# Reading a minibinder interface on a ChrR-like cupin

The target is a eukaryotic ChrR-like cupin domain-containing protein, and the sequence here may be just one domain of it. The site consists mainly of its N-terminal strand, a nearby proline-containing loop and a short polar loop.

Target sequence: MKIHANWNAFAAVHFDAARYIPSPAYGVNRFMLDRIGSEKARATTIVQYQPNSKFPEHEHIGGEEFLVLQGTFKDQFGEFPAGTYVRNPIGSKHAPWVDDDGCTIMVKLLQMAETGEGTTSLHINTEKEKSNGTHHKFGTVLDLYKNASTGERVEMCWLKALSYFPEAVDAQGEELFVIAGTLLLGDEAFGPCGWLRIPPIGDVRRSTLRSGPEGAQVYRKTGHLSPSALAMEKIQISDDETN

Starting minibinder, 94 residues: SEEEKRRRFERLLDEALDVLTEEEKLEFFKSIRVQGAKREAKAFYRNHKGDPGYKERQVKFFLSWIFENEDLEMDLDELYELLKEFVEEAERRR

Backbone model:
């Protein structure tokens, strides 16, 4: 399956809850943002877990990172409410579950490079860490993850109302996911769970990007779409052919 | 219009889900020639058969492979005719 699978092209998705589809796994619904592969896929997906779902222990062969959007994600390392950023490195393992409230996450699978970081997971409650963010004219930016070898950066951004959102310095591709409020690309409005991906060569519309009248909270990832970063990913699309 | 073609396909799919066997549905996913489609469909049917809202869940699953998948080489008219042949074949066997 290929969904927005050209990393050199602009892509955008508006959220529509009616477009959730059942996963092959029971108790899991998916809203696919980008994807290449099927059973084993490099993917960015909004995942909805049904109440009281439990999953067997699994290893993150190509890494997993996600943001909890609603409810609480739980595993043997703790309980992670909405607003928590989680990074599960290549080779890490967990046995996750959710309670009677269910859980919704935005997850990125099979997109990590093997950089010798070990297998210790990163957990950041962005709501608690917001005060440690850097203040700009447009709002506050909290660093969540950086990798000097790949150029990869992950940030949480809280934008003031009606503020132009500048590109990250030296961005090598940019991926944006709306958590709250509205992000405007020219006249096109992206509400919560809206998603945009700007290729490394840029897009002329990027300079028009601003928050709506209530501001916005936005997940931002940069540097991961550069040719060198993509070449460093542990799992290449051809590796799916060995299964 | 593309919207009218989509609605026509959706109506045929609603009928197809009532008349096709699981094996015939899996053969449809093979016939669209997308890597992994049949395998994921097989896992879906194994895990979801008998669930509340099973027909609606099947519709959503089918439509994701048809309308969201860029790896599909068939247009919507070709997909409609393909699904129609599966339905007609199934009806001839019954």
């Amino acid at each position: 399956m290929k969904i927005h699978a050209n990393w050199n092209a602009f892509a955008a998705v508006h959220f529509d809850a009616a477009r959730y589809i059942p996963s092959p796994a029971y108790g899991v619904n998916r809203f696919m943002l980008d994807r290449i592969g099927s059973e084993k896929a490099r993917a960015t997906t909004i995942v909805q877990y049904q109440p009281n779902s439990k999953f067997p222990e699994h290893e993150h062969i190509g890494g997993e990172e996600f943001l909890v959007l609603q409810g609480t994600f739980k595993d043997q390392f703790g309980e992670f409410p909405a607003g928590t950023y989680v990074r599960n490195p290549i080779g890490s393992k967990h046995a996750p579950w959710v309670d009677d409230d269910g859980c919704t996450i935005m997850v990125k699978l099979l997109q990590m490079a093997e950089t010798g970081e070990g297998t210790t997971s990163l957990h950041i409650n962005t709501e608690k860490e917001k005060s440690n963010g850097t203040h700009h004219k447009f709002g506050t930016v909290l660093d969540l993850y950086k990798n000097a070898s790949t150029g990869e950066r992950v940030e949480m951004c809280w934008l003031k109302a009606l503020s132009y959102f500048p590109e990250a310095v030296d961005a090598q591709g940019e991926e944006l996911f709306v958590i709250a409020g509205t992000l405007l690309l020219g006249d096109e409005a992206f509400g919560p769970c809206g998603w945009l991906r700007i290729p490394p060569i840029g897009d002329v519309r990027r300079s028009t990007l601003r928050s709506g009248p209530e501001g916005a909270q936005v997940y931002r990832k940069t540097g991961h779409l550069s040719p060198s970063a993509l070449a460093m990913e542990k799992i290449q699309i051809s590796d799916d052919e060995t299964n | 219009s593309e919207e009218e073609k989509r609605r026509r396909f959706e109506r045929l799919l609603d009928e197809a889900l009532d008349v096709l066997t699981e094996e015939e549905k899996l053969e449809f996913f093979k016939s669209i020639r997308v890597q992994g489609a049949k395998r994921e469909a097989k896992a879906f049917y194994r895990n979801h058969k008998g669930d509340p809202g099973y027909k609606e869940r099947q519709v959503k699953f089918f439509l994701s492979w048809i309308f969201e998948n860029e790896d599909l080489e068939m247009d919507l008219d070709e997909l409609y005719e393909l699904l129609k042949e599966f339905v007609e074949e199934a009806e001839r066997r019954r």

The binder rests helices 3 and 4 against target residues Ile21 to Tyr26, while the loop after helix 4 runs along target Met1 to Ala5. All structures and binding effects described here are predicted by computation, and none is measured in the laboratory. Each step makes one substitution in the binder and is compared with the running best.

## Helices 3 and 4 against the target's loops

Step 1 changes lysine 60 to tyrosine, which is predicted to be strongly deleterious. Lys60, in helix 4, lies against target Ile21, whereas the tyrosine variant cannot be placed reliably on the target. A rigid ring may not fit where a slim, flexible chain does. Lysine stays.

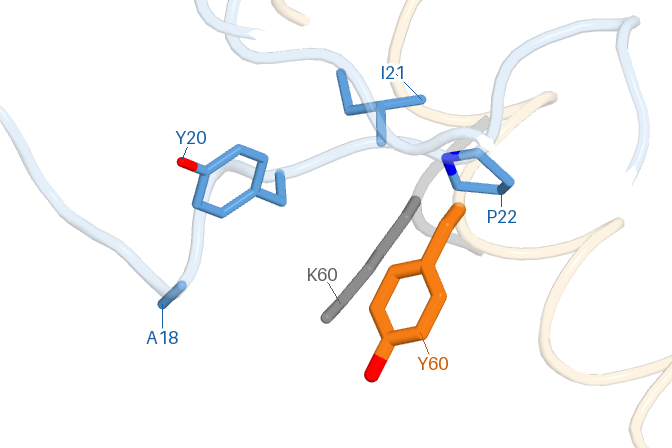
Binder lysine 60 (gray) to tyrosine (orange), with target Ala18, Tyr20, Ile21 and Pro22 in blue. Throughout, dashed lines are the polar contacts of just the one model drawn; some don't hold up in repeat predictions, and the text doesn't count them.

In step 2, phenylalanine 61 to isoleucine ranks far worse. The original helix 4 residue only grazes target Pro22, so direct contact hardly explains why the modelled complex becomes uncertain. The ring may support the binder's own helix packing, and it is retained.

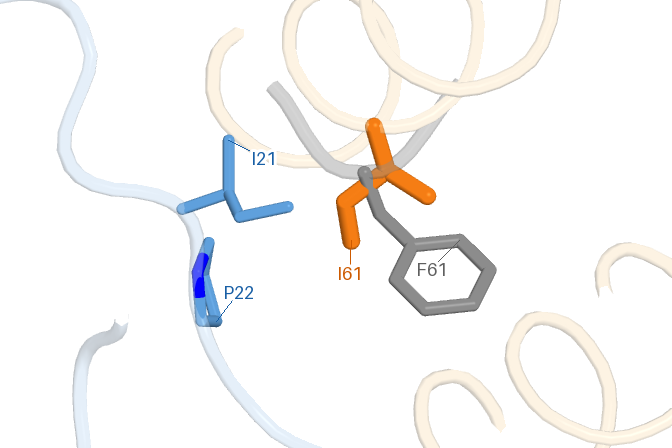
Binder phenylalanine 61 to isoleucine, beside target Ile21 and Pro22.

Step 3, glutamate 40 to asparagine, is expected to reduce affinity. From helix 3, Glu40 touches target Pro24 and Ser38, forms a salt bridge with Arg30 and hydrogen-bonds to the backbone of Glu39. The variant has no dependable binding geometry, plausibly because asparagine lacks both the reach and the charge. The starting design remains the running best.

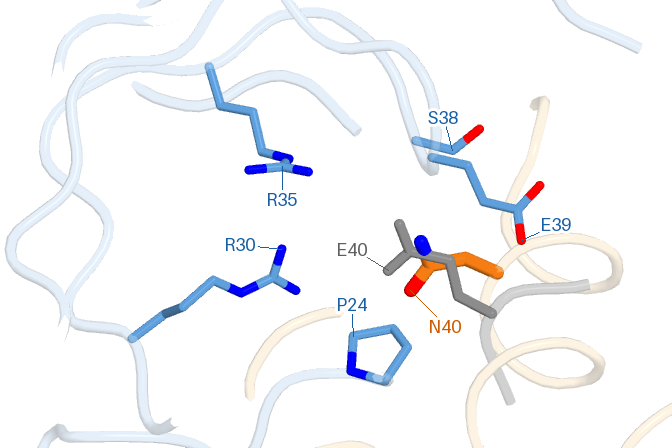
Binder glutamate 40 to asparagine, among target Pro24, Arg30, Arg35, Ser38 and Glu39.

## The end of helix 4 and the loop that follows

Step 4 shortens glutamate 68 to aspartate and is predicted to be beneficial. This loop residue gives up a salt bridge with target Arg19 and now only brushes Lys2, Ile3, Arg19 and Ile21. The contacts do not explain the gain, though the shorter acid might suit the turn out of the helix. Asp68 joins the running best.

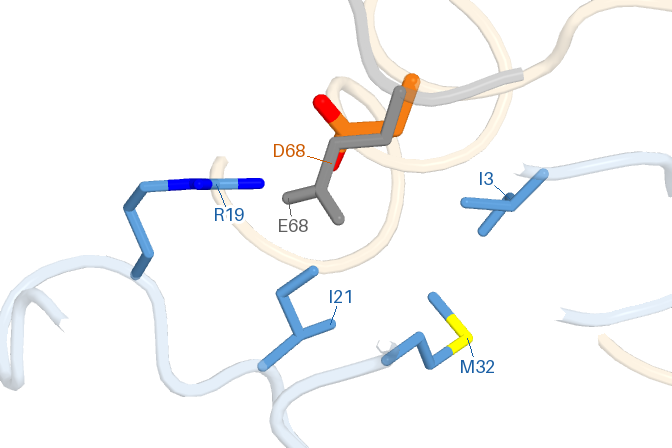
Binder glutamate 68 to aspartate, near target Ile3, Arg19, Ile21 and Met32.

Serine 64 to valine, in step 5, is predicted to be highly damaging. Ser64 in helix 4 sits against target Ile21, and valine keeps that contact while adding Met1. Elsewhere, binder Glu70 gains packing with target His4, but binder Phe61 loses the packing it has with target Pro24 in the running best. A branched side chain, less suited to a helix, may shift helix 4 unfavorably. Serine is kept.

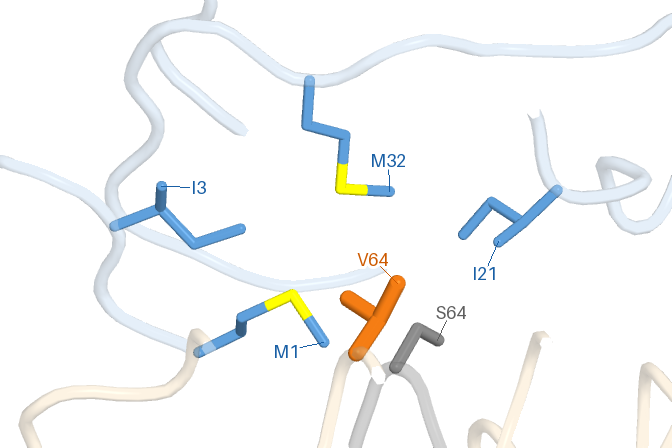
Binder serine 64 to valine, with target Met1, Ile3, Ile21 and Met32.

Step 6 switches aspartate 71 to lysine, and the design ranks far worse. In the running best, this loop aspartate contacts target Met1 and Lys2 and hydrogen-bonds to the Met1 backbone. Lysine still touches Lys2 but leaves Met1, bonding to the backbone of target Asp239 instead. Binder Glu40 and Glu70 lose their bonds to the backbones of target Glu39 and Ala5, and binder Phe61 comes off target Pro24. Repulsion from the target's positively charged N-terminal end is a reasonable inference. The substitution is dropped.

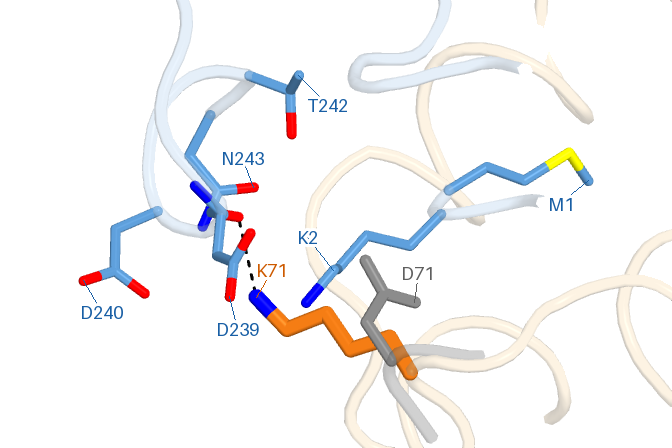
Binder aspartate 71 to lysine, with target Met1, Lys2, Asp239, Asp240, Thr242 and Asn243.

## Helix 3 and the loop leading into it

Step 7 converts asparagine 47 to aspartate, which is expected to reduce affinity sharply. Asn47 in helix 3 hydrogen-bonds to the backbone of target Pro24, and the variant yields no trustworthy complex. A proline backbone offers only a carbonyl acceptor, so the likely problem is that aspartate, despite its similar shape, cannot donate the bond. Asparagine remains.

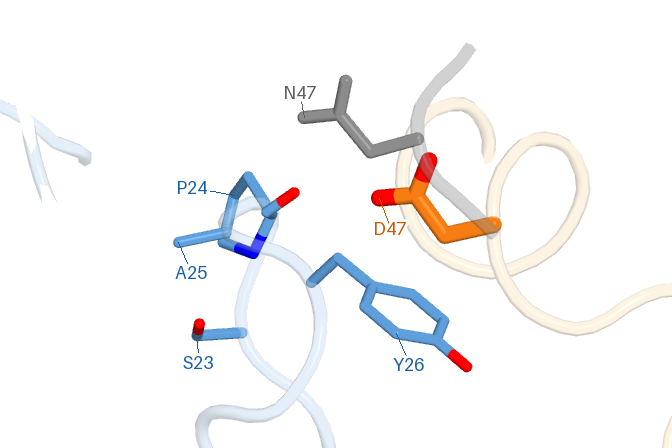
Binder asparagine 47 to aspartate, alongside target Ser23, Pro24, Ala25 and Tyr26.

With glycine 36 to lysine in step 8, the predicted effect is strongly deleterious. The loop glycine just skims target Ser38. Lysine packs against Ser38, Glu241 and Asn243 and makes a main-chain hydrogen bond with Asn243. Binder Trp65 also reaches target Ser38, while binder Asp71 trades its packing on target Met1 for a salt bridge to Lys2 and a hydrogen bond to Thr242. The added contacts do not account for the result, and the loop may need glycine's backbone freedom. Gly36 stays.

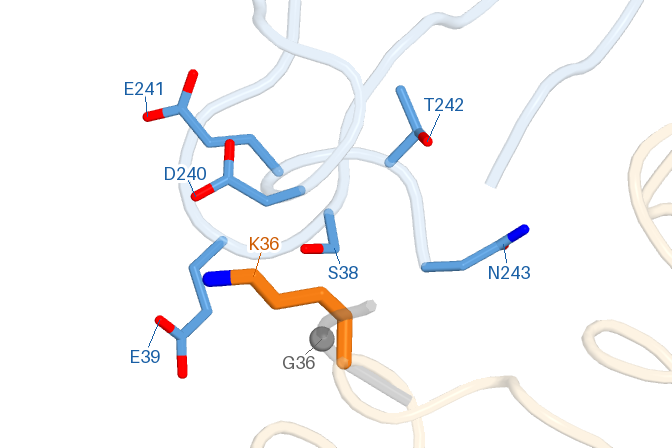
Binder glycine 36 to lysine, near target Ser38, Glu39 and Asp240 through Asn243.

## Around the target's N-terminal strand and Tyr26

Step 9 lengthens aspartate 71 to glutamate and is expected to enhance affinity. Glutamate keeps the hydrogen bond to the target's Met1 backbone and the contact with Lys2, although it no longer packs against Met1. Binder Phe44 also gains contact with target Pro24. The extra methylene may let the acid hold the N-terminus while the helices settle more comfortably. Glu71 is carried forward with Asp68.

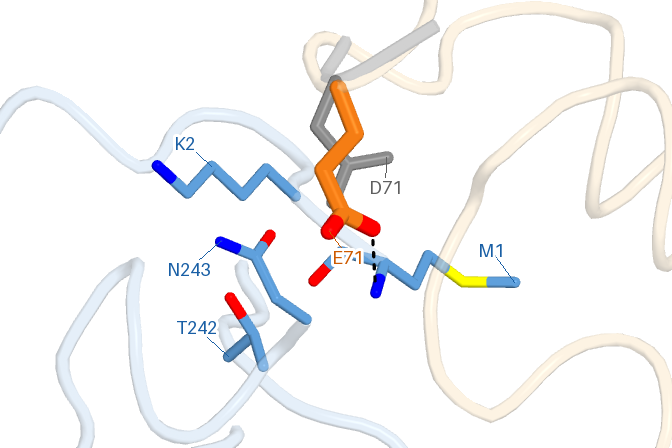
Binder aspartate 71 to glutamate, with target Met1, Lys2, Thr242 and Asn243.

In step 10, glutamate 70 to threonine ranks far worse. Glu70, in the same loop, pairs its backbone with that of target Lys2, lies against Lys2 and Ile3, and hydrogen-bonds to the backbones of His4 and Ala5. With threonine, the binder's placement becomes uncertain. A short hydroxyl side chain probably cannot replace a carboxylate reaching those backbone amides, and glutamate is retained.

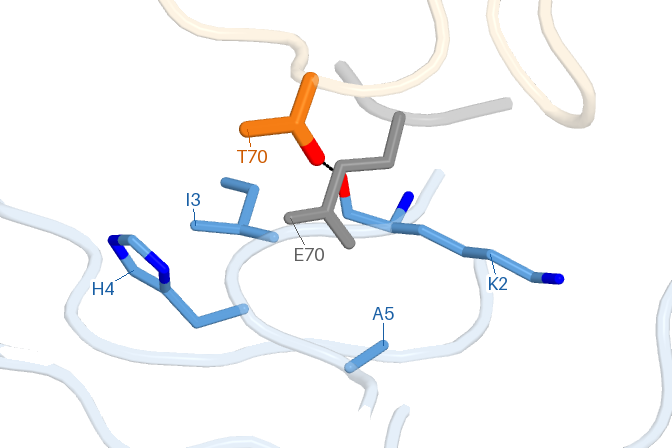
Binder glutamate 70 to threonine, along target Lys2, Ile3, His4 and Ala5.

Changing histidine 48 to serine in step 11 is predicted to be severely damaging. His48 in helix 3 hydrogen-bonds to the backbone of target Ser23 and leans on Tyr26. No convincing bound arrangement emerges for serine, which is presumably too small to do both jobs. The running best is unchanged.

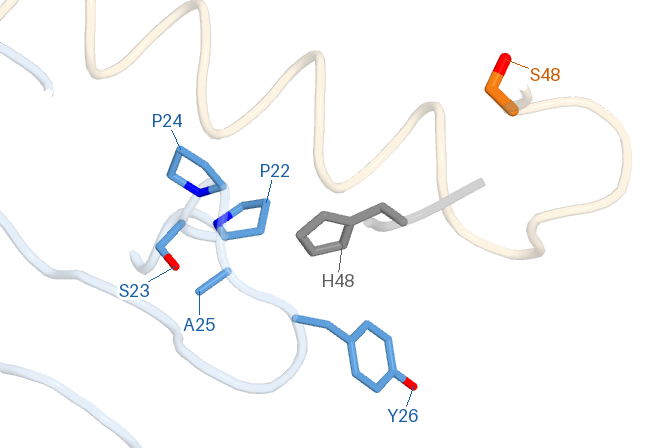
Binder histidine 48 to serine, overlaid on the earlier design's pose, with target Pro22 through Tyr26.

Step 12 takes glutamate 71 to serine and ranks worse. Serine still touches target Lys2 but loses the hydrogen bond to the Met1 backbone. Both acids make that bond, while lysine and serine do not, which suggests that this position favors a carboxylate. Glu71 stays.

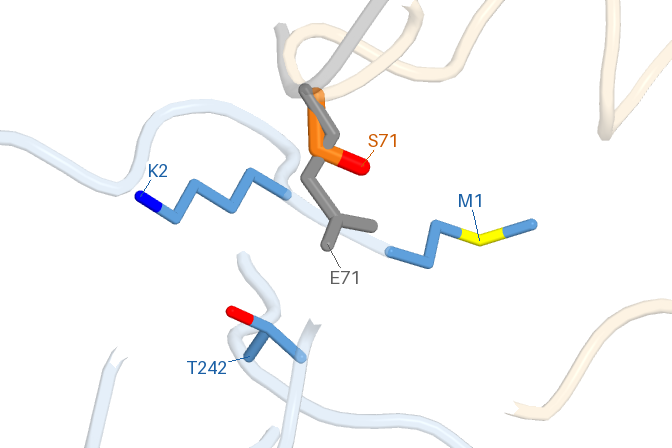
Binder glutamate 71 to serine, beside target Met1, Lys2 and Thr242.

Aspartate 51 to glutamine, in step 13, is predicted to be advantageous. Both residues rest on target Tyr26 from the loop between helices 3 and 4, but with glutamine, binder Arg57 also contacts that tyrosine. A longer, neutral side chain may suit the aromatic ring better, or leave the arginine freer to approach it. Gln51 enters the running best.

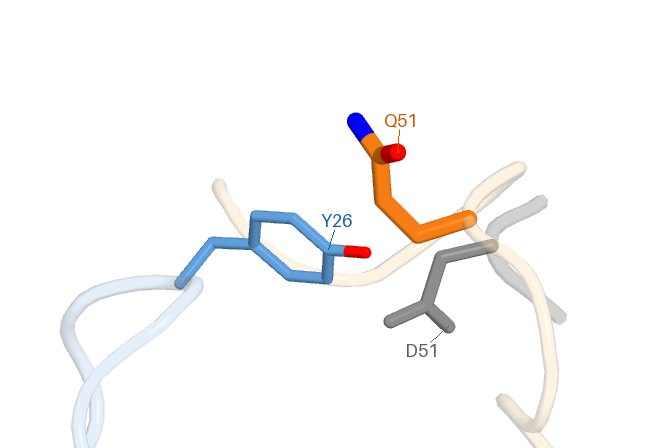
Binder aspartate 51 to glutamine, next to target Tyr26.

Step 14, asparagine 69 to serine, is expected to reduce affinity. Either loop residue contacts target Met1 and hydrogen-bonds to the Lys2 backbone. In the variant, binder Gln35 adds a main-chain bond to target Met1, and binder Glu71 adds packing on Met1 and a bond to the Lys2 backbone. However, binder Glu40 loses its bond to the backbone of target Glu39. That trade may be unfavorable, and Asn69 is kept.

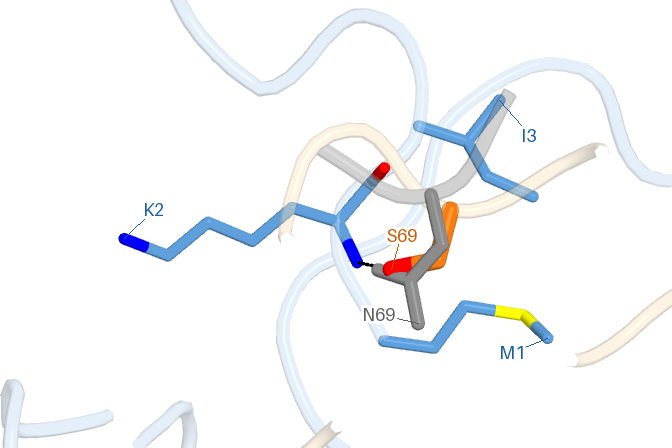
Binder asparagine 69 to serine, with target Met1, Lys2 and Ile3.

In step 15, asparagine 69 to threonine is predicted to be deleterious. Threonine preserves the contacts with target Met1 and Lys2, and binder Glu71 makes the same gains as with serine. Nothing is lost at binder Glu40 this time, so that bond cannot explain both results. Perhaps the amide sets the loop's geometry better than either shorter hydroxyl side chain. Asparagine stays.

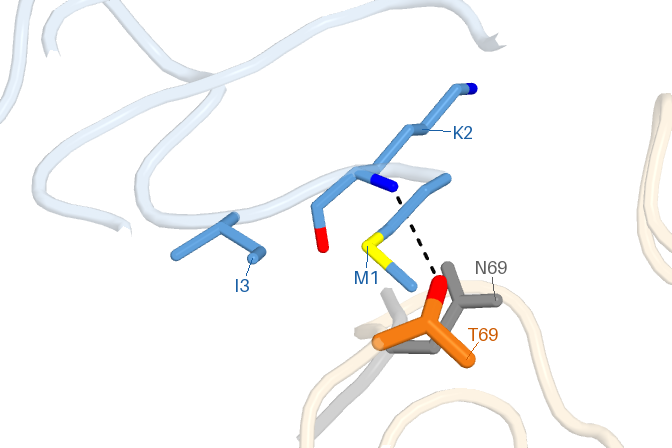
Binder asparagine 69 to threonine, against target Met1, Lys2 and Ile3.

## The interface as a whole

The best design combines aspartate 51 to glutamine, glutamate 68 to aspartate and aspartate 71 to glutamate. It ranks far better than the start, and its interface is predicted with confidence.

Final sequence: SEEEKRRRFERLLDEALDVLTEEEKLEFFKSIRVQGAKREAKAFYRNHKGQPGYKERQVKFFLSWIFDNEELEMDLDELYELLKEFVEEAERRR

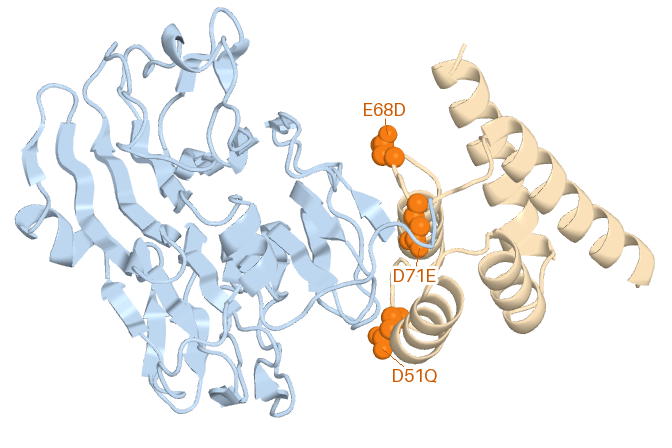
The final complex, with the target in pale blue, the binder in pale orange and the side chains that differ from the start as orange spheres.

Along the target's N-terminal strand, the predictions favor polar binder residues that bond to exposed backbone: an amide at 69 and long acids at 70 and 71, preceded by the shorter aspartate at 68. Binder Trp65 covers target Met1, though no step tests it.

Against the target's Ile21 to Tyr26 loop, they favor the hydrogen-bonding binder residues Asn47 and His48, a neutral Gln51, a flexible Lys60, an aromatic Phe61 and a small Ser64. Binder Phe44 and Arg57, also untested, pack against target Pro22. Near target Ser38 and Glu39, the preferred binder residues are Gly36 and Glu40. In the final model Glu40 keeps its bond to the backbone there but no longer pairs with target Arg30, while binder Arg39 forms a salt bridge with target Glu39.

The predictions disfavor a positive charge at binder position 71, added bulk at 36, 60 or 64, an acid at 47, and shorter side chains at 40, 48, 69 or 70. This target appears to reward side chains of suitable length and hydrogen-bonding character more than it rewards extra contacts.